Designing a nanobody against bacterial ribosomal protein bS20

How does a binder grip helices on which greasy side chains lie among charged and polar ones? Leucine and valine offer surface to bury, while arginine and lysine pair hydrocarbon stems with positive tips that need water or a polar partner. This is the problem posed by our site on the small ribosomal subunit protein bS20. All structures and binding effects here are computed, so however reasonable they seem, they remain unmeasured predictions.

The target sequence is: MAHHKSAIKRLKTNEKSRVRNHSAKSRCRTLEKNLRAAVQSGKKNEAETQLQVVQKALDQARSHGILKAETVSRKKGRLMKLVNQLTA

The starting nanobody is: QVQLQESGGGLVQAGGSLRLSCAASERISDDYVMGWFRQGPGKEREFAAAITGIEDITYYADSVKGRFTISRDNDKNTVYLQMNSLKPDDTAVYYCAASRRILYFRRGLEGNIDYWGQGTQVTVSS

Backbone model:
Amino acid sequence: MAHHKSAIKRLKTNEKSRVRNHSAKSRCRTLEKNLRAAVQSGKKNEAETQLQVVQKALDQARSHGILKAETVSRKKGRLMKLVNQLTA
Amino acid sequence: QVQLQESGGGLVQAGGSLRLSCAASERISDDYVMGWFRQGPGKEREFAAAITGIEDITYYADSVKGRFTISRDNDKNTVYLQMNSLKPDDTAVYYCAASRRILYFRRGLEGNIDYWGQGTQVTVSS
Repeated sequence: MAHHKSAIKRLKTNEKSRVRNHSAKSRCRTLEKNLRAAVQSGKKNEAETQLQVVQKALDQARSHGILKAETVSRKKGRLMKLVNQLTA
Repeated sequence: QVQLQESGGGLVQAGGSLRLSCAASERISDDYVMGWFRQGPGKEREFAAAITGIEDITYYADSVKGRFTISRDNDKNTVYLQMNSLKPDDTAVYYCAASRRILYFRRGLEGNIDYWGQGTQVTVSS
């Protein structure tokens, strides 16, 4: 009985972690899309604001082990360059 | 130094299409925005289209929007301008350009453009 309840609890915890990780990656992709849209529209202030939001989300995903540090570093570098081509 | 070479210009009837190419002598950094200016007879040179090196974000002058499409090859050495539904007013020398900022294209700040091609003539007859 305790063995069975413990196995059920582990399955629920693993599923919760899987959904959370998928949701965090999906949020990063959505925020990147919003940043690209701001750059496309030429809205300088919106692009700078969205860059900060994307950077924070990517850093959080890295710190939680959801995205690799190398992936986060590359994405941040490319997105910063994109915004600089618009604003700087 | 990077050299830009345009090709694909020529004579075309109104309503027709042309595809311009701009080849760079070497790979251009992702830091560069590439694009096209044009200068019609007796007119000042004006912005036509630009594409970013990162994410291929495109920009167009209102006068060509919907008719022109700018694109870039996978190696980032060549930029294309597909010109459809051409009008006599599109007659111009088309110049390929590269700069670090989108603003230099959109505001026509020609003095801040880092690299220019020599130009290719497009003539649209009625």

Numbering runs sequentially along each chain, without an antibody scheme. At the start, the nanobody's CDR1 loop meets target R78, K81 and Q85, CDR2 spans both the R36 to Q40 and R78 to L82 stretches, and CDR3 reaches Q85, L86 and A88. Every substitution is in the nanobody, and each candidate is made from the baseline, the best design so far.

1. What happens when CDR2 takes I54E and T58Y? Predicted affinity decreases. I54 lies against target R78, K81 and L82, and T58 hydrogen-bonds through its backbone to target Q40. Glutamate might seem suited to the basic neighbors, but it puts charge beside a leucine, while tyrosine adds bulk. The candidate cannot be placed reliably on the target, so either could be responsible.

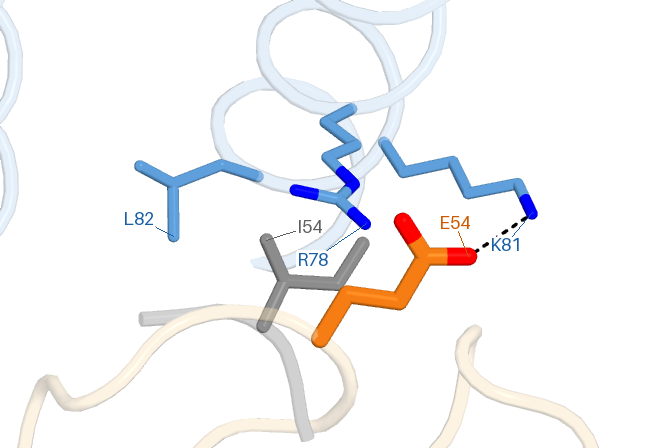
I54E beside target R78, K81 and L82, with the old side chain gray, the new one orange and target residues blue. The close-ups each come from a single predicted structure, whose polar contacts are dashed; the text follows the consensus of the predictions, so the two can differ.

2. How do Y32W in CDR1 and I54L in CDR2 compare? The pair scores below the baseline. Y32 only grazes target Q85, and tryptophan needs more room. Leucine keeps position 54 hydrophobic but moves its branch point, which may spoil the fit against target R78, K81 and L82. With no dependable model of the complex, this remains conjecture.

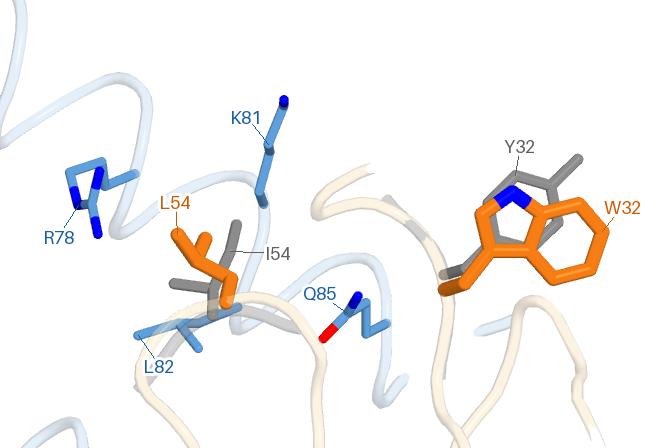
I54L and Y32W with target R78, K81, L82 and Q85.

3. What about D31E in CDR1 with Y59G in CDR2? Together they are expected to reduce affinity. D31 forms a salt bridge with target K81, while Y59 rests on target Q40 and hydrogen-bonds to the backbone of V39. Glutamate keeps the charge at a longer reach, but glycine discards a whole ring, plausibly the greater loss. The new binding geometry is too uncertain to tell.

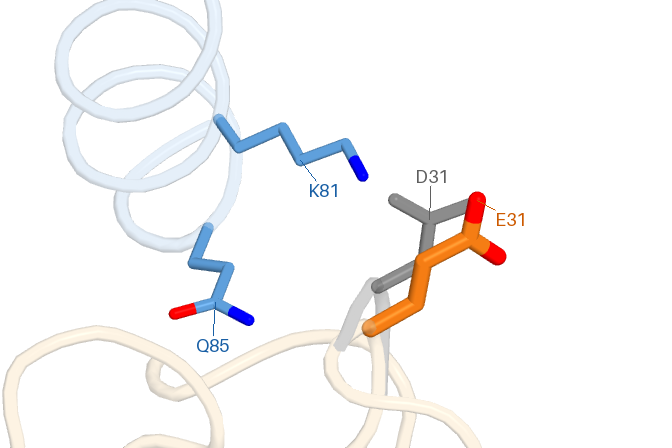
D31E near target K81 and Q85.

4. Suppose the same positions take D31Y and Y59W? Predicted affinity increases greatly, and this becomes the baseline. Y31 trades the salt bridge for packing against target K81 and keeps the backbone hydrogen bond to Q85. W59 still covers target Q40 and now hydrogen-bonds to that residue's backbone in place of V39's. Nanobody E55 also gains contact with target L79. Broad rings may suit the long lysine and glutamine side chains, though the credit belongs to the pair.

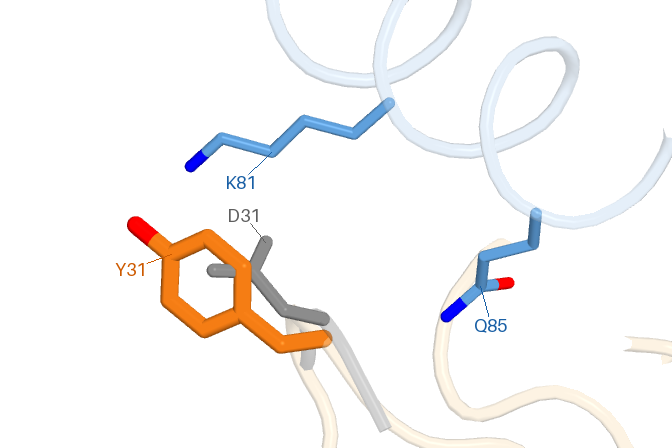
D31Y near target K81 and Q85.

5. What follows from I57F and T58I in CDR2? The candidate scores far below the baseline, and its placement is unresolved. I57 now nestles among target R36, V39, Q40 and L82, bridging the two helical stretches, where a rigid ring may not fit. T58 binds Q40 through its backbone, which isoleucine could in principle also do.

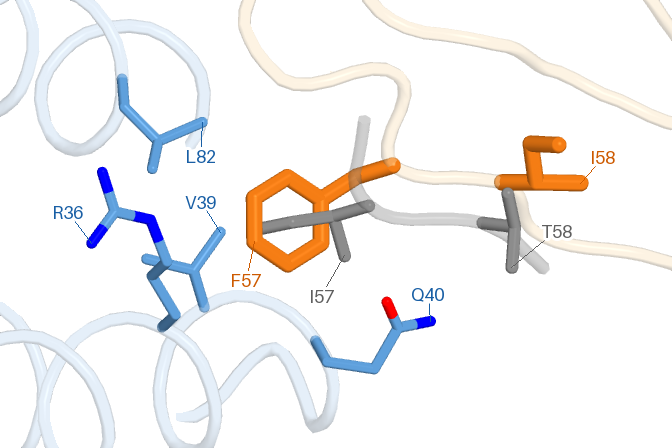
I57F and T58I with target R36, V39, Q40 and L82.

6. How does the design respond to T52D in CDR2 and R106L in CDR3? Predicted affinity decreases sharply. T52 sits against target L82, whereas aspartate only brushes L82 and Q85, and L106 gives up arginine's faint contacts with target Q40, S41 and G42. Nanobody E55 loses target L79, and new hydrogen bonds from I54 to target R78 and R101 to target T87 do not compensate. Charge beside L82 is a likely cost.

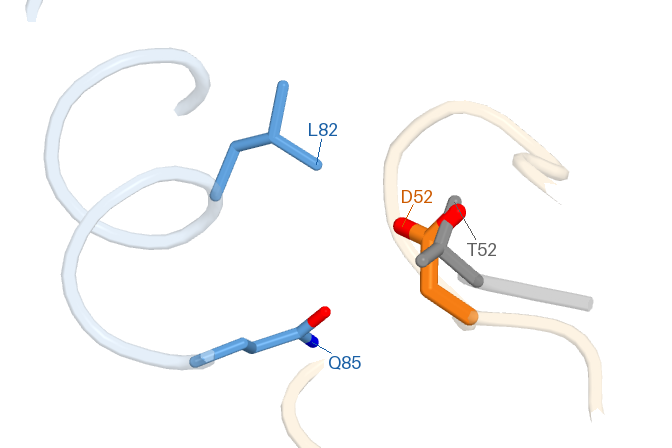
T52D near target L82 and Q85.

7. What do Y32N in CDR1 and L103I in CDR3 bring? They are expected to reduce affinity substantially, and no trustworthy complex emerges. Y32 and L103 make only glancing contact with target Q85 and L86, respectively, so the contacts explain little. Losing a ring or moving a branch point might disturb the loops themselves.

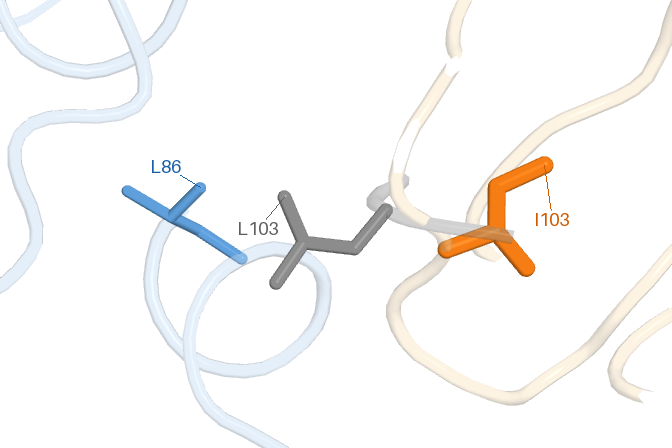
L103I near target L86, with the candidate overlaid on the earlier design's pose.

8. What does T58V do on its own? Predicted affinity is essentially unchanged, and the baseline stays. Valine replaces threonine's hydroxyl with a methyl group, and the hydrogen bond to target Q40 persists because it comes from the backbone. The hydroxyl appears dispensable, although this does not establish room for larger side chains.

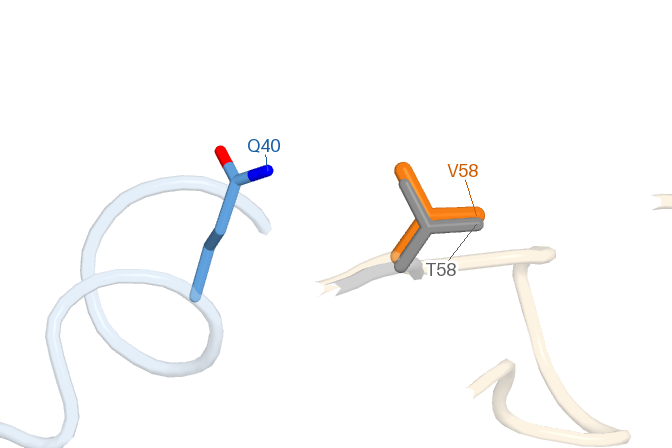
T58V beside target Q40.

9. Where do Y32F in CDR1 and N112G in CDR3 leave us? The candidate scores above the baseline and replaces it. F32 skims target Q85 just as tyrosine did, and position 112 has no lasting hold on the target before or after. The contacts do not explain the gain, which might arise from loop conformation.

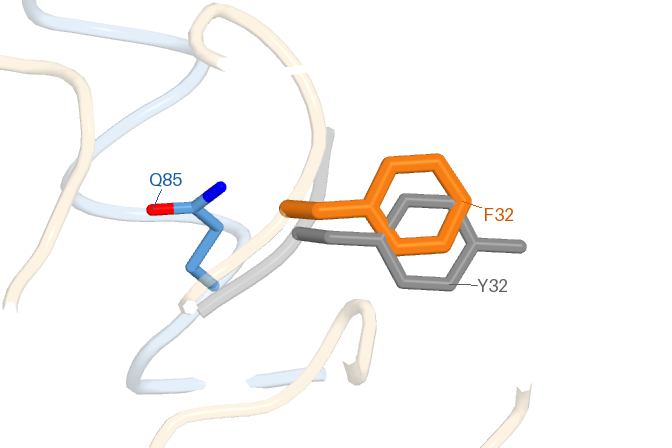
Y32F near target Q85.

10. What if F32Y is combined with I57F? Predicted affinity decreases steeply, with no credible binding arrangement. Tyrosine at position 32, on the fringe of target Q85, was compatible with earlier baselines. Suspicion therefore falls on F57, also present in candidate 5, which may crowd target R36, V39, Q40 and L82.

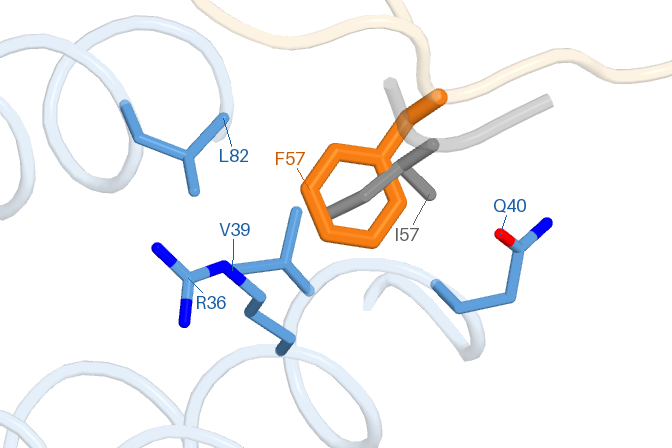
I57F among target R36, V39, Q40 and L82.

11. What is the effect of E110P in CDR3? It is expected to enhance affinity and is carried forward. Neither side chain engages the target consistently, but contacts shift elsewhere. Nanobody R106 gains a hydrogen bond to the backbone of target S41, and nanobody R72 is no longer close to the like charge of target R78, although nanobody R101 approaches another, target K44. Proline restricts the backbone and may steady a useful loop shape.

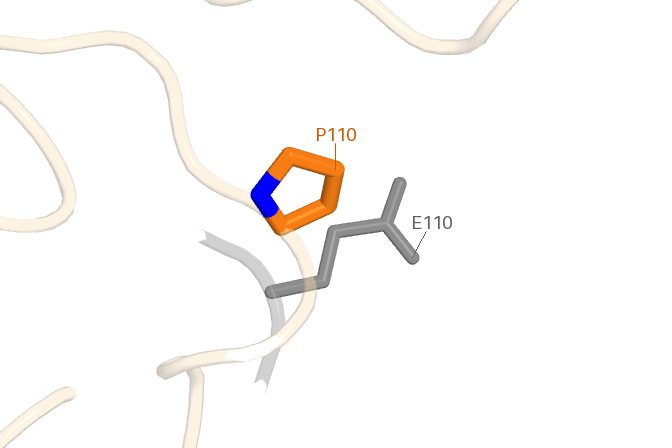
E110P, with no target residue close enough to be drawn.

12. How do Y31F in CDR1 and R100K in CDR3 fare? They score well below the baseline. By now Y31 hydrogen-bonds to target K81 as well as lying against it. Phenylalanine retains the packing and the backbone bond to Q85 but loses the bond to K81. Position 100 remains marginal to target Q85. The missing hydroxyl is the visible explanation, though lysine may contribute.

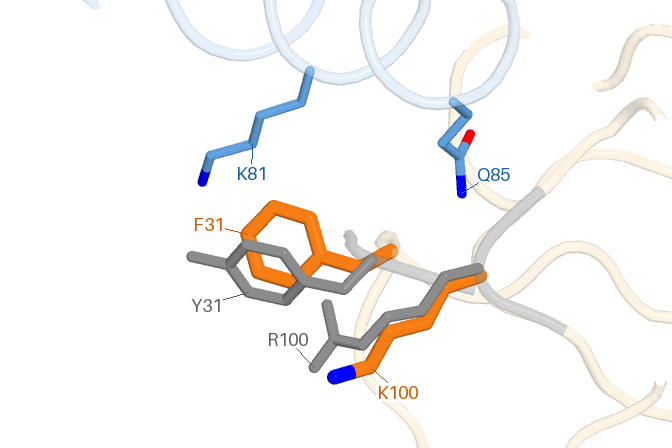
Y31F and R100K with target K81 and Q85.

13. What comes of pairing T52Y and I54E in CDR2? A large decrease in affinity is predicted, and the binding mode becomes uncertain. T52 and I54 both touch target L82, with I54 also meeting R78 and K81. Tyrosine may overcrowd this patch, while glutamate, as in candidate 1, may be a poor replacement for a hydrophobic contact.

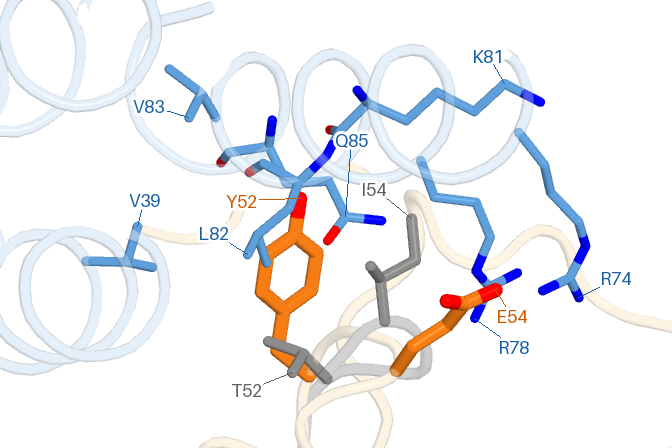
I54E and T52Y overlaid on the earlier design's pose, with target residues including R78, K81, L82 and Q85.

14. What changes with E55L in CDR2 and R106P in CDR3? Predicted affinity increases, giving a new baseline. L55 forfeits the salt bridge to target R36 but bonds to it through the backbone, and offers target L79 and L82 a nonpolar partner. P106 loses the bond to target S41. Elsewhere, nanobody D30 takes over from Y31 in backbone bonding to target Q85, G53 forms a backbone bond to target R78, and W59 reaches target V39. Leucine among leucines is an appealing explanation, but proline's share is unknown.

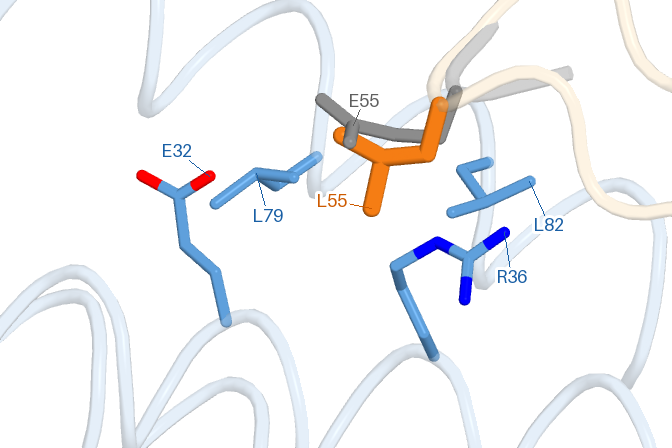
E55L with target E32, R36, L79 and L82.

15. What should we expect from D30N in CDR1 and I102L in CDR3? The candidate scores far below the baseline. L102 preserves the contacts with target Q85 and L86, including the backbone pairing with Q85. Neutral N30, however, loses the salt bridge to target R78 and the backbone bond to Q85. Nanobody Y31 also loses its hydrogen bond to target K81, and nanobody R107 nears the positive target K44. The lost acid probably matters most.

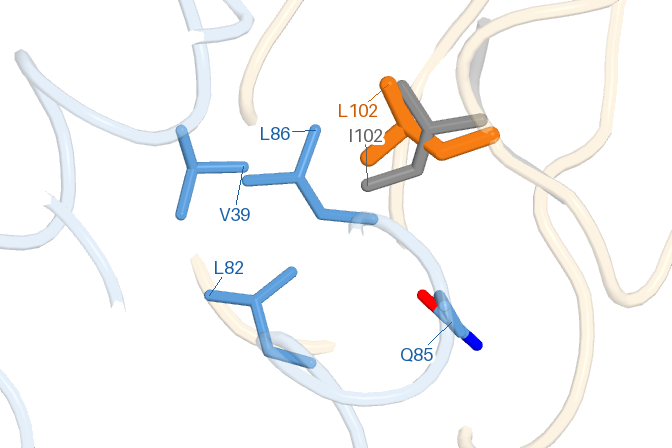
I102L with target V39, L82, Q85 and L86.

16. How does CDR2 take L55V and I57W? The pair is expected to reduce affinity markedly and yields no convincing placement. Valine may be too short to match leucine's reach to target L79 and L82. Tryptophan, like phenylalanine, may be too bulky for the space that I57 fills among target R36, V39, Q40 and L82.

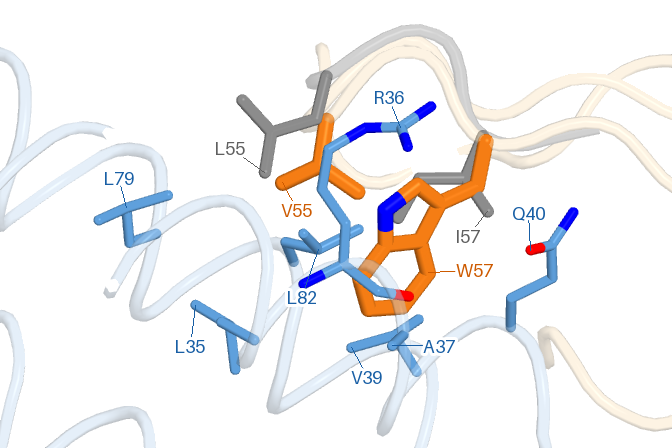
I57W and L55V overlaid on the earlier design's pose, with target residues including R36, V39, Q40, L79 and L82.

The best design is candidate 14, which carries D31Y, Y32F, E55L, Y59W, R106P, E110P and N112G. Its interface is modelled with confidence, and its predicted affinity is far above that of the start.

Its sequence is: QVQLQESGGGLVQAGGSLRLSCAASERISDYFVMGWFRQGPGKEREFAAAITGILDITWYADSVKGRFTISRDNDKNTVYLQMNSLKPDDTAVYYCAASRRILYFPRGLPGGIDYWGQGTQVTVSS

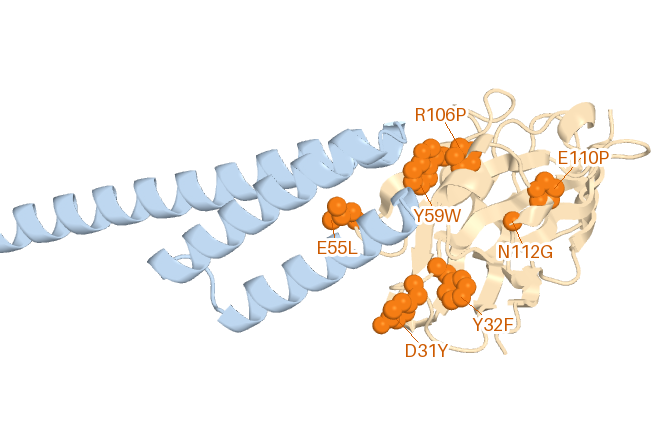
The whole final complex, with the target pale blue, the nanobody pale orange and side chains that differ from the start as orange spheres.

What, then, does this target want? The predictions favor a close, largely aliphatic fit around target L79 and L82, supplied by nanobody T52, I54, L55 and I57, with I102 and L103 covering target L86. Around this core they favor an acid at nanobody position 30 for target R78, a tyrosine at 31 that both covers and hydrogen-bonds to target K81, and a broad ring at 59 over target V39 and Q40. Backbone hydrogen bonds involving target R36, Q40, R78 and Q85 complete the interface, and proline at nanobody position 110 helps without a direct contact.

The predictions argue against acids at nanobody positions 52 and 54, rings at 52 and 57, and removing the charge at 30 or the hydroxyl at 31, although all these warnings rest on paired substitutions. Nor does every positive target residue need an acid opposite it: the salt bridges to K81 and R36 both disappear in candidates whose predicted affinity increases.